The target is a septum formation family protein from Nocardiopsis, possibly just one domain of it.

Target sequence: MFGEGELSVGDCLPYDGTAFAMMAEREALASEAVDCSQEHGTEVFHVETLPSGEYPGMRELMNTAAQTCEGGTFEDFVGTEYHRSELYASVSIPSATLWEEQGDRSLYCVAHAPGGNVTGSLEDANR

The starting binder is a helical miniprotein of 78 residues: NKFREYLFREVMKKLKEELPKAVEEAKKVDDEDDKVLIAMKYVQKVDENLKNEDVKKFLQKHPHFFVLKLFELVMEKL

Predicted starting complex, target first:
């Protein structure tokens, strides 16, 4: 549902993959989603709720999130395993501040293409 | 293979060119996570300025790997 702050699989965003990964503010992302038939930079292919507990640190979390986004979840969505695909994956993880102050536990994986924006979903693109 | 090694070395060459600036900024913050964010910023800068398409694609295929590699280099200089 748009405007609730959380992204869902299939949401398309105007941001390119690098911009998405660098965002410190995540709370408005769902309200910025666009129809995937429109031009967009990224598409969410995986959403995961991280375990409760102490913040693991950005370094550890980034590494495990990248493994998740480049693993089976990518292949299941796109149709081609990551290392053979021409598409890219980027991750977004919560900061310690978002984790501790807002209870943010969301790991997002987004797919994107070389050369910038696309139209249409990347689901089952087989690229 | 030798082509992938070449691409890796070309990305690392560009990251090492930015390393003095990244180290200077990292000295101004205490938190490890802020130092990781600085590394992310400089990897993005390298990505934006890369002209060679194959090298740029290689970086964009492995962005988090290179963020962590630059972070490691920064920490060695601190």
């Amino acid at each position: 549902m748009f405007g609730e702050g959380e992204l869902s699989v299939g949401d398309c965003l105007p941001y390119d993959g690098t911009a998405f990964a660098m965002m410190a503010e995540r709370e408005a992302l769902a309200s910025e989603a666009v129809d995937c038939s429109q031009e967009h930079g990224t598409e969410v292919f995986h959403v995961e709720t991280l375990p409760s507990g102490e913040y693991p640190g950005m370094r550890e979390l980034m590494n495990t999130a990248a493994q998740t986004c480049e693993g089976g979840t990518f292949e299941d969505f796109v149709g081609t395993e990551y290392h053979r695909s021409e598409l890219y994956a980027s991750v977004s993880i919560p900061s310690a501040t978002l984790w501790e102050e807002q209870g943010d536990r969301s790991l997002y994986c987004v797919a994107h293409a070389p050369g910038g924006n696309v139209t249409g979903s990347l689901e089952d693109a087989n690229r | 293979n030798k082509f992938r090694e070449y691409l890796f070395r070309e990305v690392m060459k560009k990251l090492k060119e930015e390393l003095p600036k990244a180290v200077e900024e990292a000295k101004k913050v205490d938190d490890e996570d802020d130092k990781v964010l600085i590394a992310m910023k400089y990897v993005q800068k390298v990505d934006e300025n890369l002209k060679n398409e194959d090298v740029k694609k290689f970086l964009q295929k492995h962005p988090h790997f290179f963020v962590l590699k630059l972070f490691e280099l920064v920490m060695e200089k601190l």

The target's site spans helical residues, including Phe20, Met58, Arg59 and Met62, a strand from Tyr88 to Val91, and the stretch from Tyr82 to Leu87. All structures and binding effects here are inferred by computation, not observed. Each trial makes substitutions in the binder and is compared with the best design so far, initially the starting one.

Q: Do lysine 61 to arginine, valine 67 to tyrosine and leucine 68 to proline weaken binding?

A: Yes, far weaker binding is predicted, and no reliable pose emerges. The original Lys61 hydrogen-bonds to the backbone of target Tyr82, Ser85 and Leu87, while Val67 and Leu68 touch target Met62. Proline may also disrupt the binder's fourth helix.

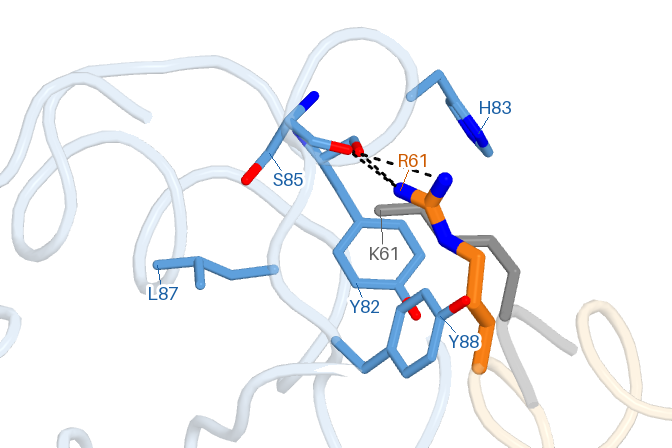
Lysine 61 to arginine near target Tyr82, Ser85 and Leu87, with the old side chain gray, the new orange and the target blue. Only one of the repeated predictions is pictured each time, with dashes for its possible hydrogen bonds; the text follows the consensus of the predictions, so the two can differ.

Q: Should I expect phenylalanine 3 to tyrosine, leucine 37 to glutamate and glutamine 44 to glutamate to boost binding?

A: No, expect a decline. Position 3 stays off the interface. Glu44 keeps target Met22 but loses Thr18, and Glu37 puts a charge against target Met58, probably a poor match.

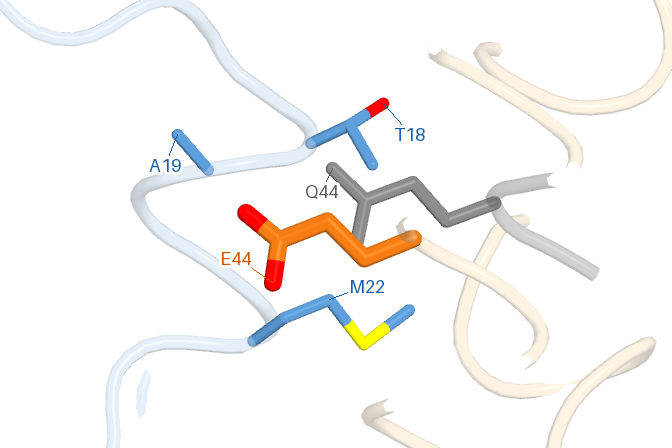
Glutamine 44 to glutamate near target Thr18 and Met22.

Q: Are aspartate 33 to valine, leucine 37 to phenylalanine and phenylalanine 71 to tryptophan favourable?

A: No, they are predicted to be very unfavourable, leaving the pose uncertain. Valine cannot reproduce Asp33's hydrogen bond to the target's Met58 backbone, and the larger rings may crowd target Met58 and Arg59.

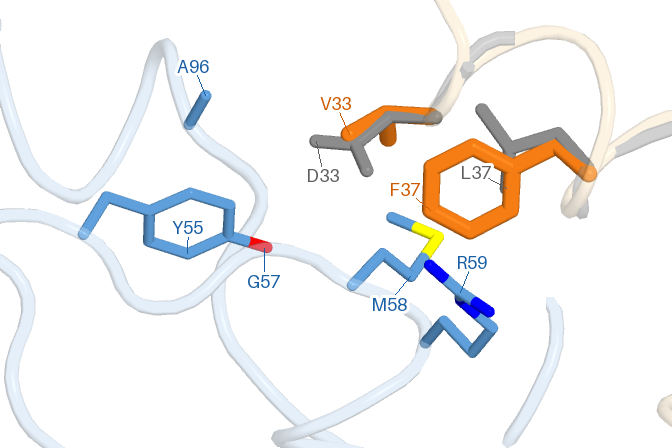
Aspartate 33 to valine and leucine 37 to phenylalanine, overlaid on the earlier pose near target Met58.

Q: Would glutamine 44 to isoleucine, histidine 64 to aspartate and leucine 68 to glutamine help or hurt?

A: Hurt, by prediction. Ile44 keeps the same partners, but the shorter Asp64 loses target Ser90 and Val91. Gln68 trades packing for hydrogen bonds to target Arg59, whose salt bridge with binder Glu32 disappears.

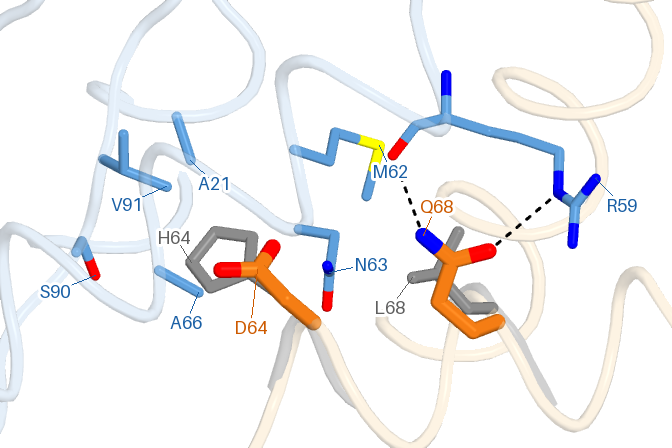
Histidine 64 to aspartate and leucine 68 to glutamine near target Arg59, Met62 and Val91.

Q: Do aspartate 33 to alanine, glutamine 60 to alanine and valine 67 to phenylalanine make the binder stickier?

A: No, it is modelled as much less sticky. The pose shifts, and binder Ala33 and Leu37 lose hold of target Met58. Positions 60 and 67 still touch target Tyr88 and Met62, so suspicion falls on losing Asp33.

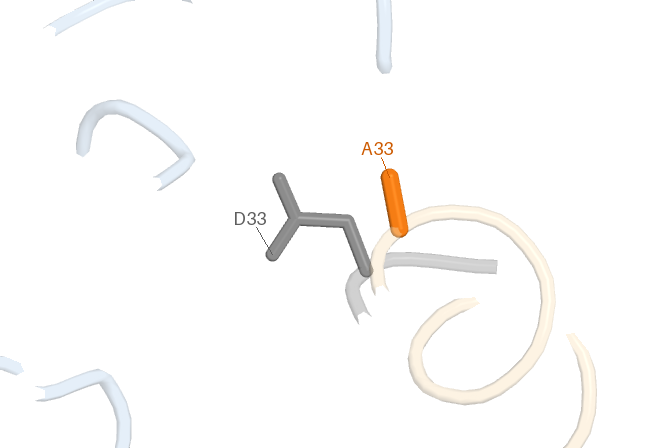
Aspartate 33 to alanine, with the old binder overlaid on the new pose.

Q: Do aspartate 33 to leucine, lysine 57 to leucine and histidine 64 to methionine weaken binding?

A: Yes, greatly, the prediction says, and placement is unreliable. Lys57 only grazes the target, so losing Asp33's hydrogen bond, or His64's ring against target Met62 and Val91, seems likelier to matter.

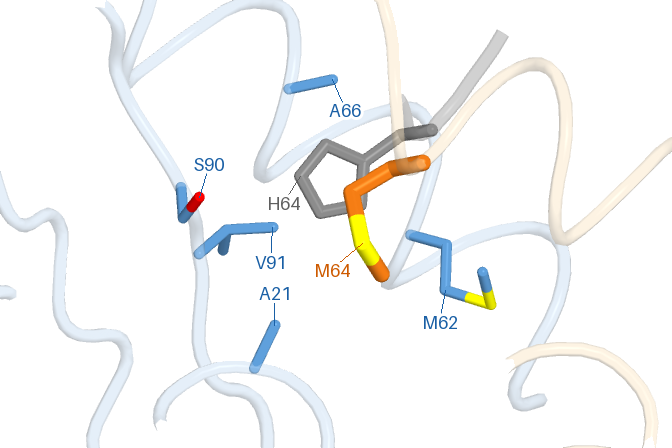
Histidine 64 to methionine near target Met62, Ala66 and Val91.

Q: Should I expect a boost from aspartate 33 to threonine, valine 36 to histidine and histidine 64 to lysine?

A: No, expect a steep decline, with no dependable pose. Positions 33 and 36 both change beside target Met58, and Lys64 brings charge to a largely nonpolar patch; either disturbance could be responsible.

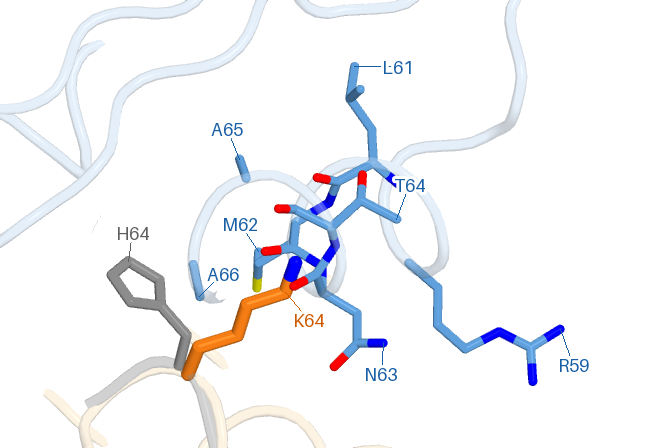
Histidine 64 to lysine, overlaid on the earlier pose near target Met62 and Ala66.

Q: Are valine 36 to tyrosine, lysine 57 to glutamate and glutamine 60 to glutamate favourable?

A: No, they are computed to be unfavourable. Tyr36 reaches beyond target Met58 to Arg59 and Met62, Glu60 gains a hydrogen bond to target Tyr88, and Glu57 stays peripheral. However, binder Val67 and Leu68 lose target Met62, perhaps displaced by the bulky tyrosine.

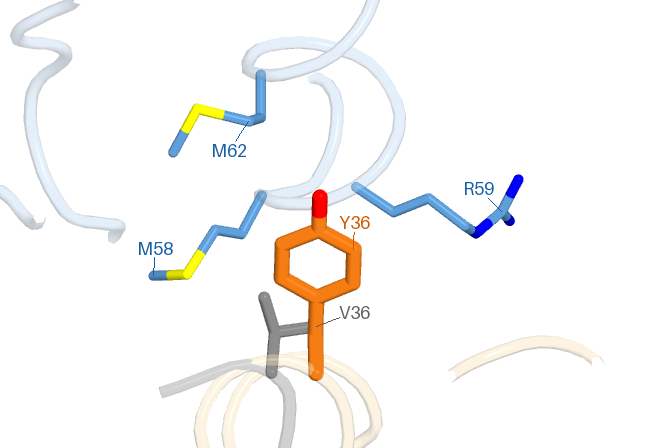
Valine 36 to tyrosine near target Met58, Arg59 and Met62.

Q: Would leucine 37 to methionine, lysine 57 to tyrosine and lysine 61 to glutamine help or hurt?

A: They are expected to hurt. Met37 keeps target Met58, and in a shifted pose Tyr57 reaches target Pro114 and hydrogen-bonds to Gly115. That apparently cannot compensate for Gln61 losing lysine's hydrogen bonds to the target backbone.

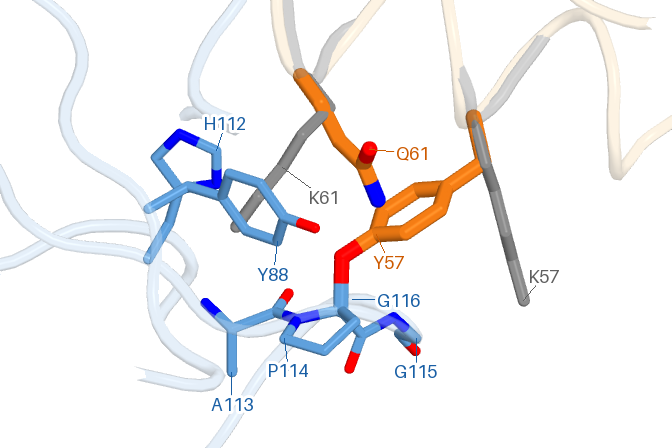
Lysine 61 to glutamine and lysine 57 to tyrosine near target Tyr88 and Pro114, with the old binder overlaid on the new pose.

Q: Do glutamate 32 to tyrosine, glutamine 44 to leucine and lysine 61 to isoleucine make the binder stickier?

A: No, far less sticky in the model, which cannot place it reliably. Tyrosine cannot form Glu32's salt bridge with target Arg59, and isoleucine lacks the amine that suits the target's backbone carbonyls.

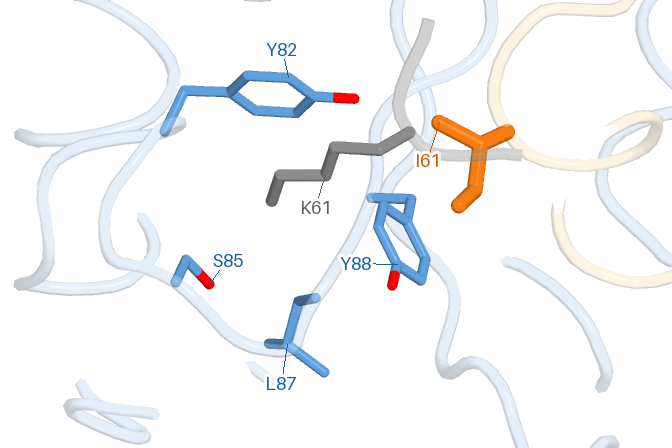
Lysine 61 to isoleucine near target Tyr82, Ser85 and Leu87.

Q: Do glutamine 60 to glutamate, lysine 61 to tyrosine and leucine 68 to phenylalanine weaken binding?

A: Yes, much weaker binding is predicted, without a trustworthy pose. Losing Lys61 is again a plausible cause, though Phe68 might also fit poorly against target Arg59, Met62 and Asn63.

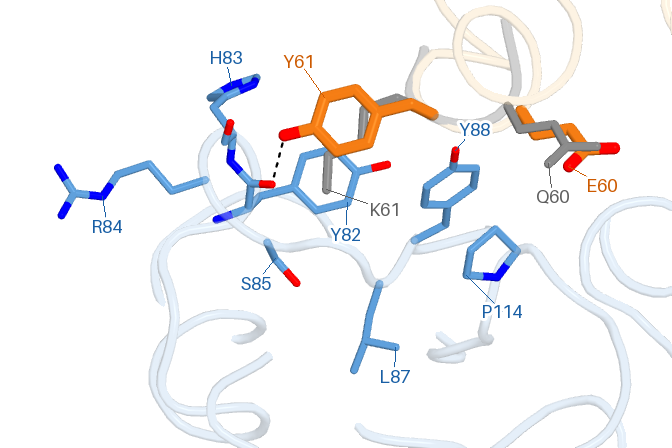
Lysine 61 to tyrosine and glutamine 60 to glutamate near target Tyr82 and Tyr88.

Q: Should I expect a boost from glutamine 60 to glutamate, histidine 64 to tyrosine and glutamate 72 to aspartate?

A: Yes, a boost is predicted, and this becomes the best design so far. Tyr64 keeps histidine's packing on target Met62, Ala66, Ser90 and Val91 and adds a hydrogen bond to the Val91 backbone. Glu60 still touches target Tyr88, and Asp72 now brushes target Arg59. Tyrosine's reach is an appealing explanation, but is not tested alone.

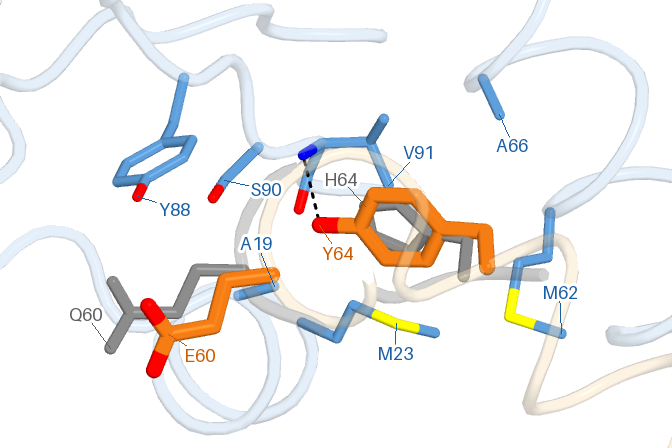
Histidine 64 to tyrosine and glutamine 60 to glutamate near target Met62, Tyr88 and Val91.

Q: Are aspartate 31 to serine, glutamate 48 to asparagine and phenylalanine 71 to asparagine favourable?

A: They are predicted to be about neutral and are not kept. Positions 31 and 48 make no lasting target contact. Asn71 swaps packing on target Arg59 for a hydrogen bond, apparently an even trade.

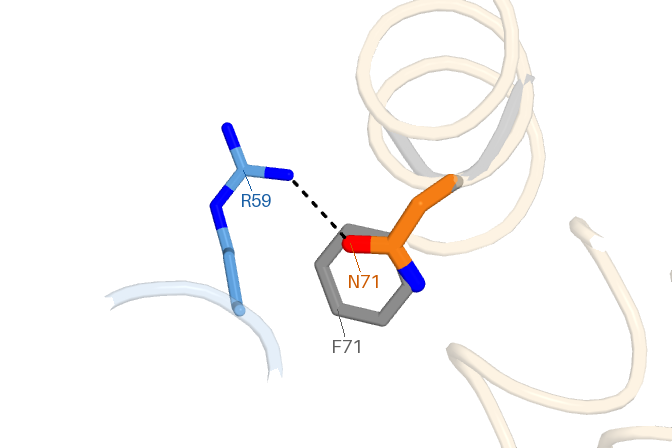
Phenylalanine 71 to asparagine beside target Arg59.

Q: Would glutamate 60 to lysine, tyrosine 64 to glutamate and aspartate 72 to proline help or hurt?

A: Hurt badly, by prediction, with the pose in doubt. Glu64 removes the ring lying against target Met62 and Val91, Lys60 reverses the charge beside target Tyr88, and proline may distort the fourth helix.

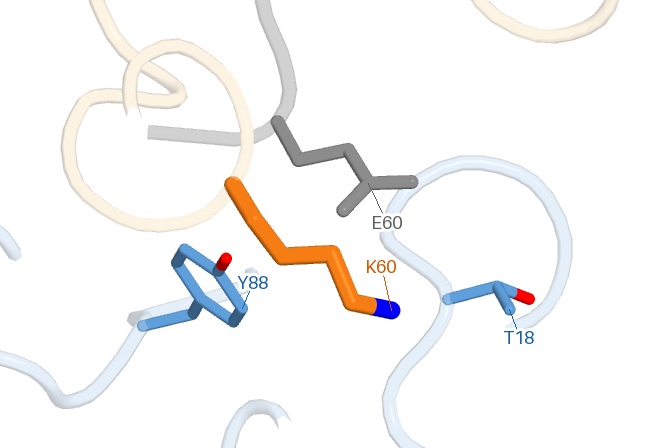
Glutamate 60 to lysine, overlaid on the earlier pose near target Tyr88.

Q: Do phenylalanine 8 to lysine, glutamine 44 to methionine and valine 67 to isoleucine make the binder stickier?

A: Yes, it is modelled as stickier and becomes the best design so far. Lys8 is off the interface. Met44 and Ile67 keep their predecessors' current partners, target Phe20 and Met62, perhaps with better nonpolar packing. Binder Glu60 gains a hydrogen bond to target Tyr88, but other contacts with target Phe20 vanish, so the contacts do not clearly explain the gain.

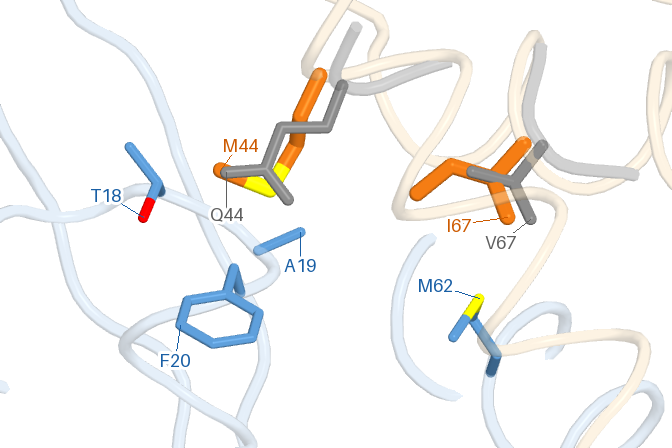
Glutamine 44 to methionine and valine 67 to isoleucine near target Phe20 and Met62.

Q: Do aspartate 33 to valine, methionine 44 to valine and glutamate 60 to phenylalanine weaken binding?

A: Yes, far weaker binding is expected. Val33 and Phe60 still touch target Met58 and Tyr88 but lose their hydrogen bonds, and the shorter Val44 no longer reaches target Phe20.

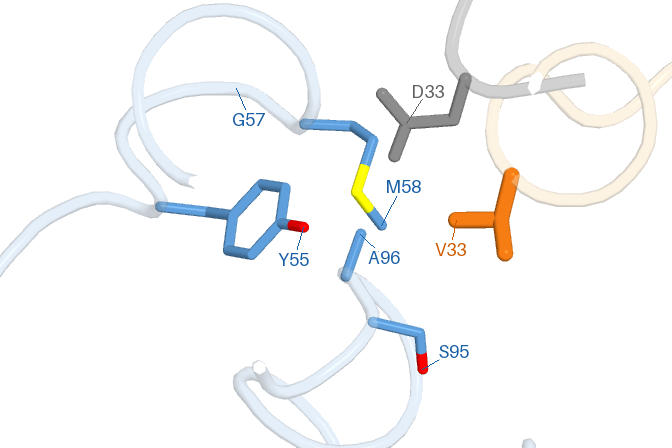
Aspartate 33 to valine near target Gly57 and Met58.

The best design overall carries Lys8, Met44, Glu60, Tyr64, Ile67 and Asp72. It is predicted to bind far better than the start, with a confidently modelled interface.

Final sequence: NKFREYLKREVMKKLKEELPKAVEEAKKVDDEDDKVLIAMKYVMKVDENLKNEDVKKFLEKHPYFFILKLFDLVMEKL

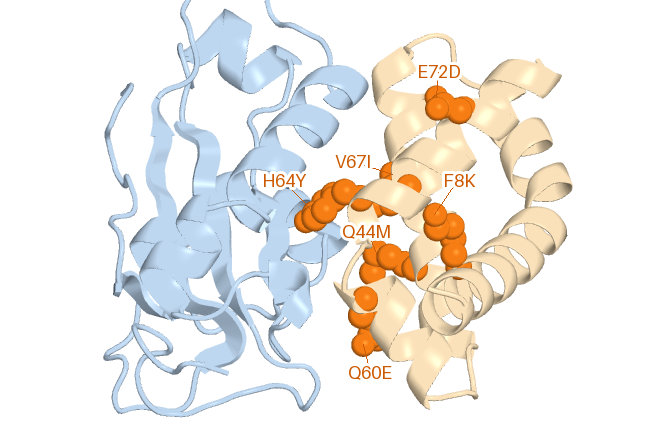
The final complex, with the target pale blue, the binder pale orange and the changed side chains as orange spheres.

The predictions favour binder side chains that hydrogen-bond to the target's backbone: Asp33 to Met58, Lys61 to Tyr82, Ser85 and Leu87, and Tyr64 to Val91. Every trial replacing Asp33 or Lys61 fares worse, though always alongside other substitutions.

Between these anchors, they favour moderately sized nonpolar residues: binder Val36 and Leu37 on target Met58, Met40 and Met44 on target Phe20, and Ile67 and Leu68 on target Met62. At the edges, binder Glu60 hydrogen-bonds to target Tyr88 and Asp72 forms a salt bridge with target Arg59, while position 71 appears to accept phenylalanine or asparagine. The predictions discourage charge at binder positions 37 and 64, new aromatic bulk at 36, 37, 67 and 68, and proline in the fourth helix.